# Mutating a minibinder against stonustoxin subunit beta-like

The target was stonustoxin subunit beta-like, from Euacanthomorphacea.

Target sequence: KKKQNYRSQQFLFIPHVTNPSIHPAISSDFGFYLNVLIFSSCDELCVCSLSGCLVSEEGCASLASALTSNPSHLKELDLSYNHPGDSGVKLLWAGLKDPHWRLEALRVEPAGVQFLTPGLRKYSCQLTIDTNTVSRNLKLSEDNRKVTCVKELQSYPDHPDRFDYWYQLLCRTGLTGRCYWEVEWRGEVYISVSYRRIRRKGDSRDCWFGYNDHSWSLRCSDDVGYSVSHNNIVTRLSSSSVSNRVSVYVDCPAGILSFYRVSSDSLILLHTFNTKFTEPLIPGFGFWFSSGSSVFLC

Starting binder: MNEERDERQIRRLQRELSAEVRRFFTENFDASEPPEVRPGYLLDGNIVTLPFMVIVGDQARHVPIKRRLKR

Every structure and binding outcome here was computed, and none was measured.

Trial 1. The binder with D58M and A60N was predicted to bind far more weakly than its parent, the starting design. Binder D58 had made a backbone hydrogen bond with target V234, while A60 rested against target Y211. The variant had no reliable pose, so the cause was unclear.

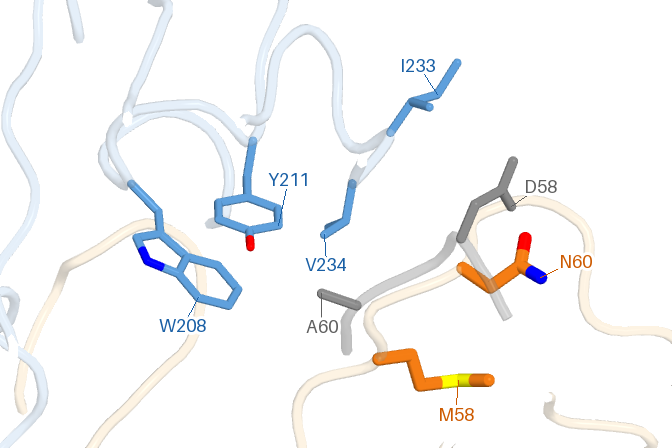
D58M and A60N overlaid on the parent's pose, with old side chains gray, new ones orange, and target W208, Y211, I233 and V234 blue. Dashes in these pictures mark polar contacts in a single prediction; only those that persist from model to model count as bonds in the text.

Trial 2. With I55M and Q59D, predicted engagement faded sharply, and no dependable pose emerged. Binder I55 had only grazed the target, but Q59 had hydrogen-bonded to target N232. A shorter, negatively charged aspartate may have suited that spot poorly.

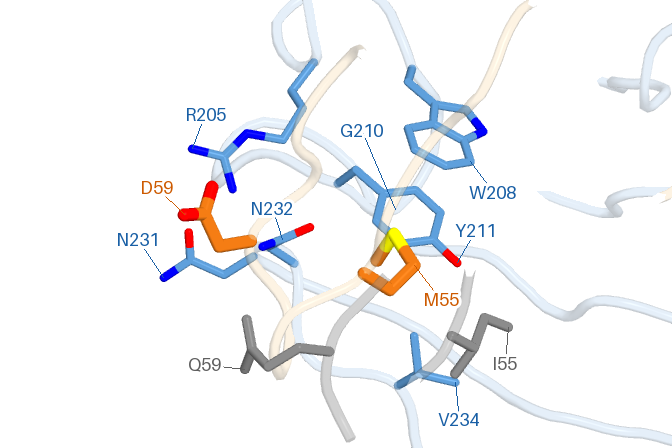
I55M and Q59D overlaid on the parent's pose, near target Y211, N232 and V234.

Trial 3. For R38Q and R61L, the computed result was a large loss, with no settled pose. Binder R38 had formed salt bridges with target E188 and D223 and lain against target W288, whereas R61 had hardly any contact. Losing the charge at 38 seemed the likelier cause.

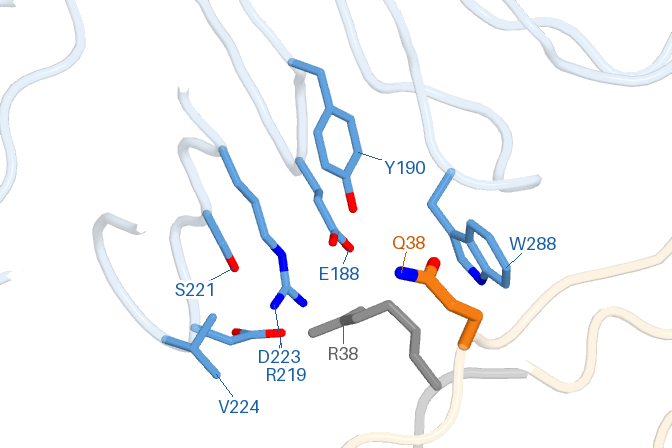
R38Q overlaid on the parent's pose, near target E188, D223 and W288.

Trial 4. The E36R, R38M and R61A variant was predicted to associate far less readily and could not be placed reliably. Binder E36 had paired with target R219, which an arginine would probably repel, and methionine could not replace the salt bridges of binder R38.

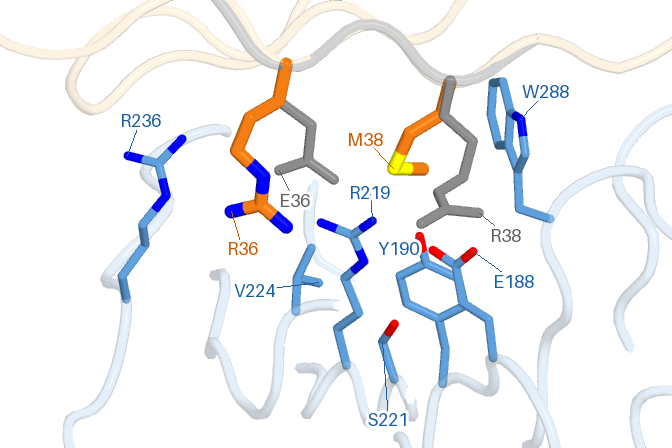
E36R and R38M overlaid on the parent's pose, near target E188, R219 and R236.

Trial 5. The binder was changed by P51F, I55Q and Q59R, and severe impairment of predicted binding followed. Binder P51 had nestled against target W288 and F289, and Q59 had bonded to target N232. Without a trustworthy pose, the three effects could not be untangled.

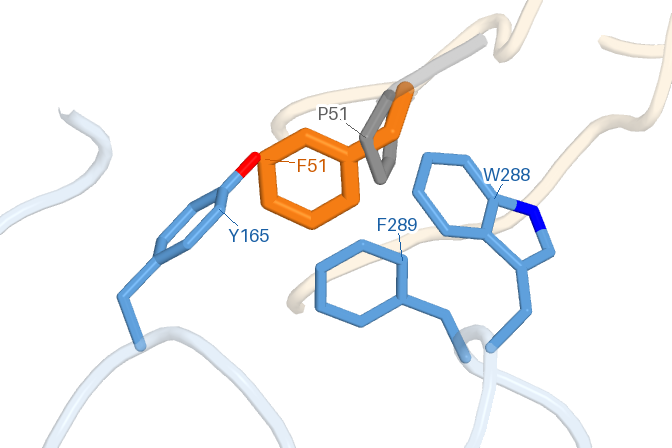
P51F overlaid on the parent's pose, beside target Y165, W288 and F289.

Trial 6. Against the parent, the R38L and P64A variant ranked far lower for predicted binding, and its pose was uncertain. Binder P64 had only skimmed target Y165 and D203, so suspicion again fell on removing the arginine that paired with target E188 and D223.

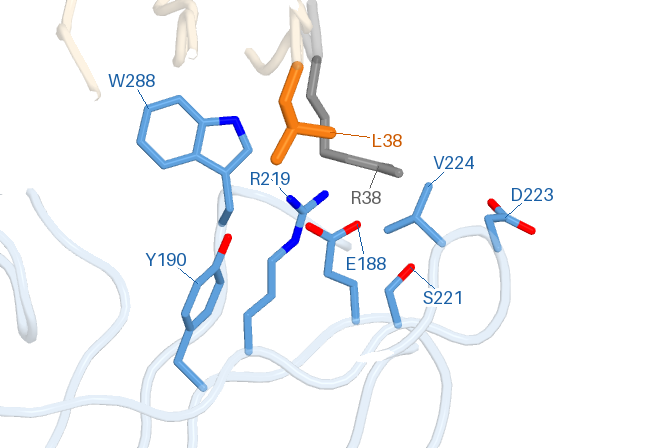
R38L with target E188, R219, D223 and W288.

Trial 7. The binder with P51Y and D58N was a stronger predicted hit and became the parent. Binder Y51 reached target Y165 as well as W288 and F289, while N58 kept the backbone bond to target V234 and added contact with I233. Binder Y41 gained a backbone bond to target F289, although binder P39 and L42 lost contacts. Either mutation could have supplied the benefit.

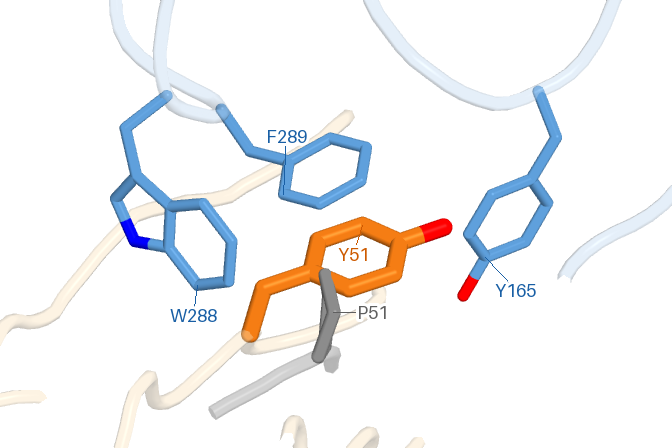
P51Y beside target Y165, W288 and F289.

Trial 8. With V21I and L42K, predicted engagement intensified, and both were carried forward. Binder position 21, in the helix, had no steady target contact before or after. Binder K42, like the leucine it replaced, merely brushed target N137 and Y167. These contacts did not explain the gain.

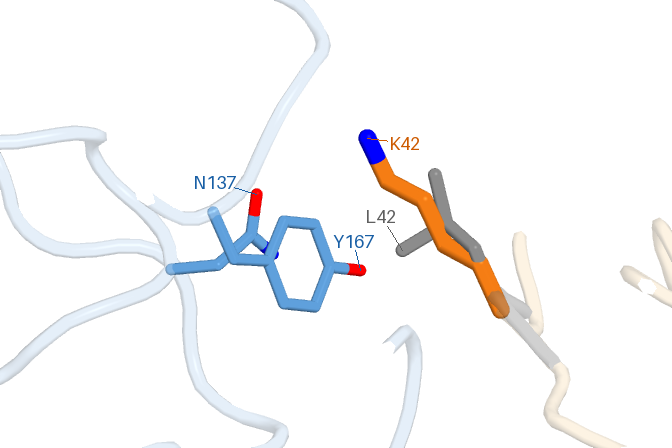
L42K near target N137 and Y167.

Trial 9. For E33D, Y51H and F52I, the computed result was a large loss. Binder H51 kept its aromatic neighbours and added a hydrogen bond to target Y165, while positions 33 and 52 lost their faint contacts. Despite new packing elsewhere, binder R38 lost its salt bridge to target D223, and binder Y41 its backbone bond to target F289. Those losses may have outweighed the additions.

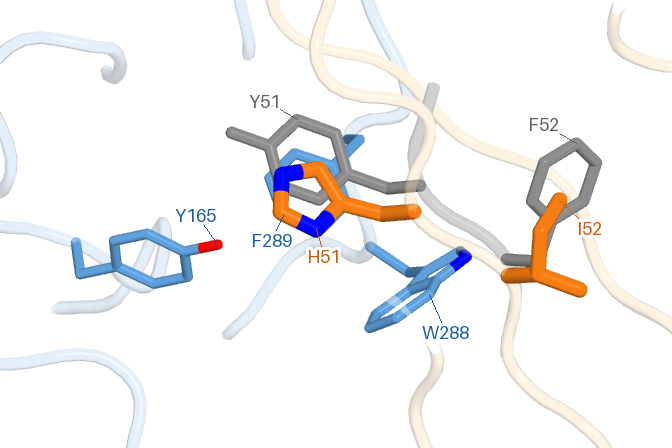
Y51H and F52I near target Y165, W288 and F289.

Trial 10. The E36P and I55L variant was expected to associate much less readily and had no convincing pose. In this parent, binder E36 formed salt bridges with target R219 and R236, while I55 made only glancing contacts. Proline removed the charge and may also have distorted the strand.

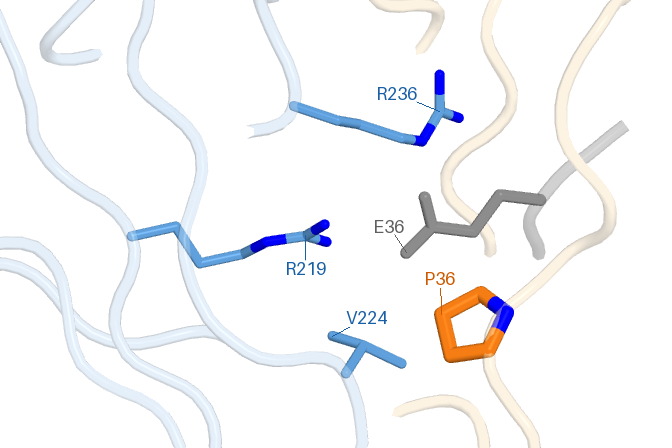
E36P overlaid on the parent's pose, near target R219, V224 and R236.

Trial 11. The mutations A19P, Y51P and R61Y enhanced predicted binding, giving a new parent. The restored binder P51 gave up target Y165 but kept W288 and F289. Binder R38 and P39 regained contacts with target W288, and the backbone of binder Y41 bonded to target Y167. Binder position 19 still lacked steady contact, and 61 still only grazed target W208. A better fit around W288 was plausible, but no mutation could be credited alone.

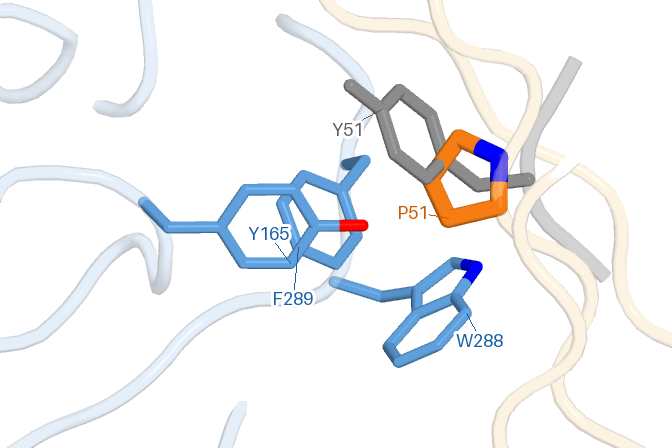
Y51P beside target Y165, W288 and F289.

Trial 12. The E36S and M53R variant ranked far below the parent for predicted binding, with no reliable pose. Serine could not maintain the salt bridge to target R219. Binder M53 had lain against target W208 and W288, where arginine would probably bring a positive charge uncomfortably near R219.

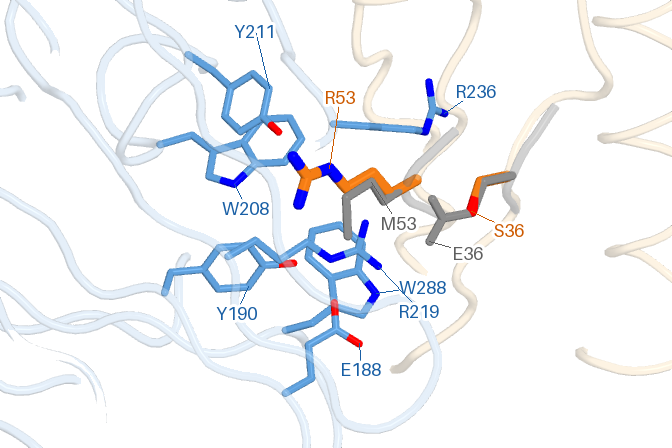
E36S and M53R overlaid on the parent's pose, near target W208, R219 and W288.

Trial 13. The binder with E36L, G57D and A60Y was a much weaker predicted hit. Binder L36 lost the salt bridge to target R219, and D57 lost glycine's backbone bond to target R236. Binder Y60 added contacts with target W208 and N232, but these apparently could not compensate. Binder Y41 also lost its backbone bonds to the target, and R38 its bridge to target D223.

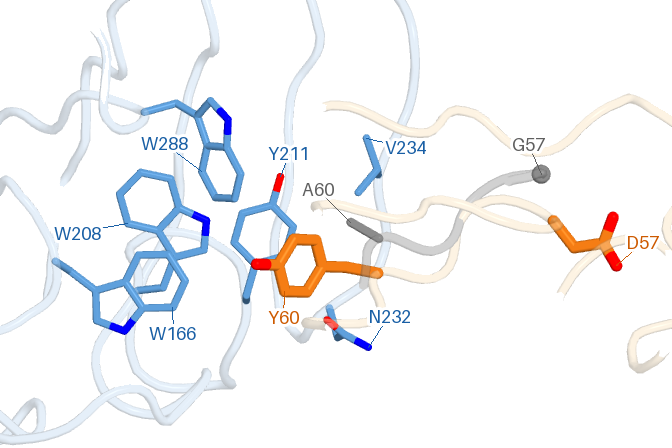
G57D and A60Y with target W208, Y211, N232 and V234.

Trial 14. With N58V and A60L, predicted engagement fell steeply. Both binder positions kept their contacts, V58 added target I233, and L60 added target V234 and N232. Only the packing of binder K42 against target Y167 disappeared. The contacts did not explain so large a drop, though position 60 may prefer a small residue.

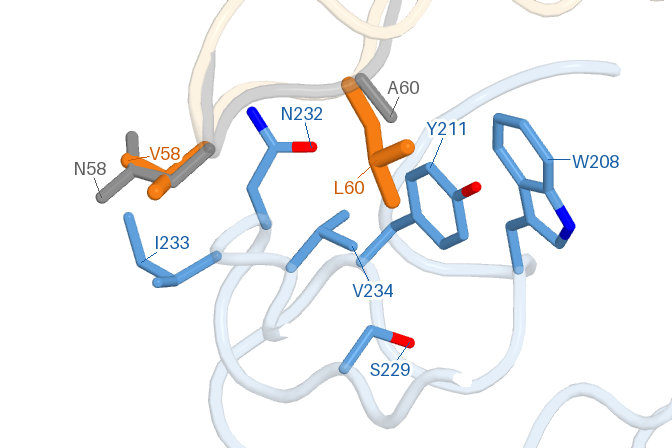
N58V and A60L near target Y211, N232, I233 and V234.

Trial 15. For E3D and Q59R, the computed result was rough parity, and the parent was retained. Binder position 3 lost a faint contact with target K151, and R59 traded the hydrogen bond to target N232 for light contacts nearby. That bond therefore appeared dispensable.

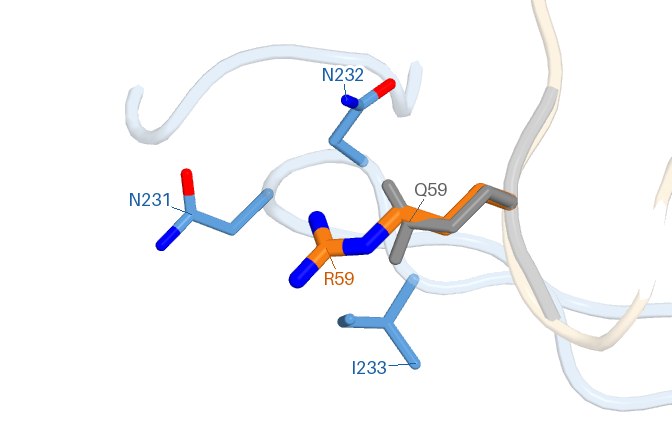
Q59R near target N231, N232 and I233.

Trial 16. The G40P and M53S variant was predicted to associate far less readily, and its placement was unresolved. Serine was probably too small and polar to replace binder M53 against target W208 and W288. Proline may also have strained the binder loop where G40 had skimmed target W288 and F289.

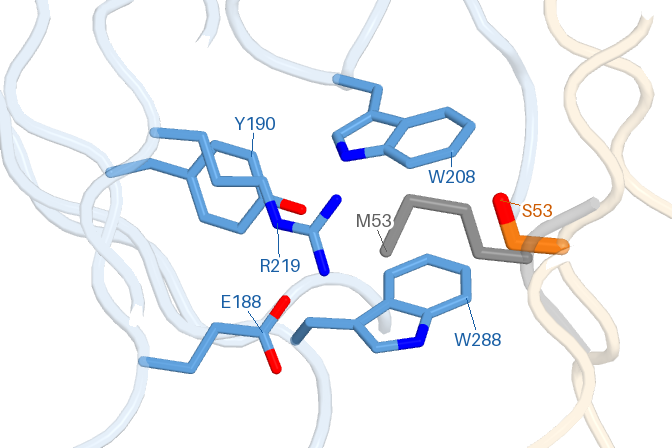
M53S overlaid on the parent's pose, near target W208 and W288.

Trial 17. The binder was changed by M53Q, Q59R and H62V, and predicted binding was greatly impaired. Binder Q53 exchanged target W208 for Y211, while V62 lost histidine's hydrogen bond to target Y165 and its packing against Y165, D203 and W208. Binder R38 and Y41 lost bonds too, despite some new ones. Since Q59R had been tolerated in trial 15, the other two mutations were the likelier causes.

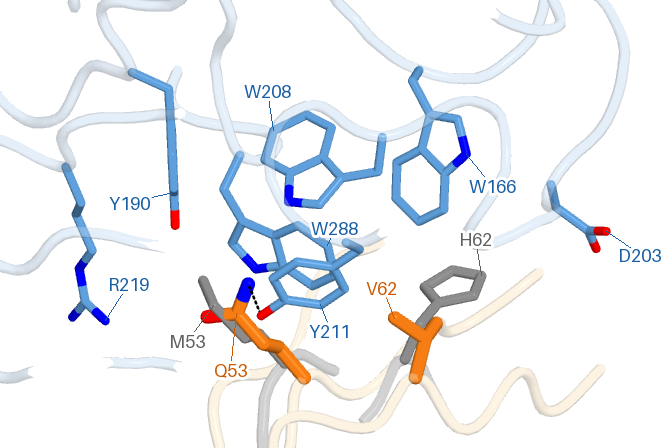
M53Q and H62V among target W166, D203, W208, Y211 and W288.

The best design came from trial 11 and differed from the start by A19P, V21I, L42K, D58N and R61Y. It ranked far above the start for predicted binding, with a confidently modelled interface.

Final binder: MNEERDERQIRRLQRELSPEIRRFFTENFDASEPPEVRPGYKLDGNIVTLPFMVIVGNQAYHVPIKRRLKR

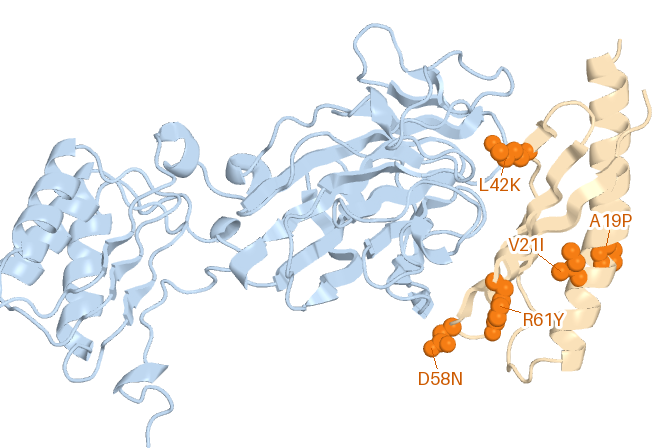
The final complex, with the target pale blue, the binder pale orange and side chains that differ from the start as orange spheres.

Mutations always came in groups, so what this target wants at each position remained an inference. The predictions favored an acidic residue at binder position 36 for target R219, and arginine at 38 for target E188, D223 and W288. Against the target's aromatic surface, they favored methionine at 53 for W208 and W288, proline or tyrosine at 51 for W288 and F289, histidine at 62 for Y165 and W166, and a small alanine at 60 for Y211. Backbone hydrogen bonds from binder P39, Y41, G57 and N58 supported the final interface, where binder K42 also bonded to target N137 and binder E7 paired with target K151.

The predictions disfavored variants that removed the charge at binder position 36 or 38, made 53 polar, enlarged 60 or replaced the lightly engaged I55. Extra contacts alone did not ensure better predicted binding, particularly when existing salt bridges and backbone bonds were lost.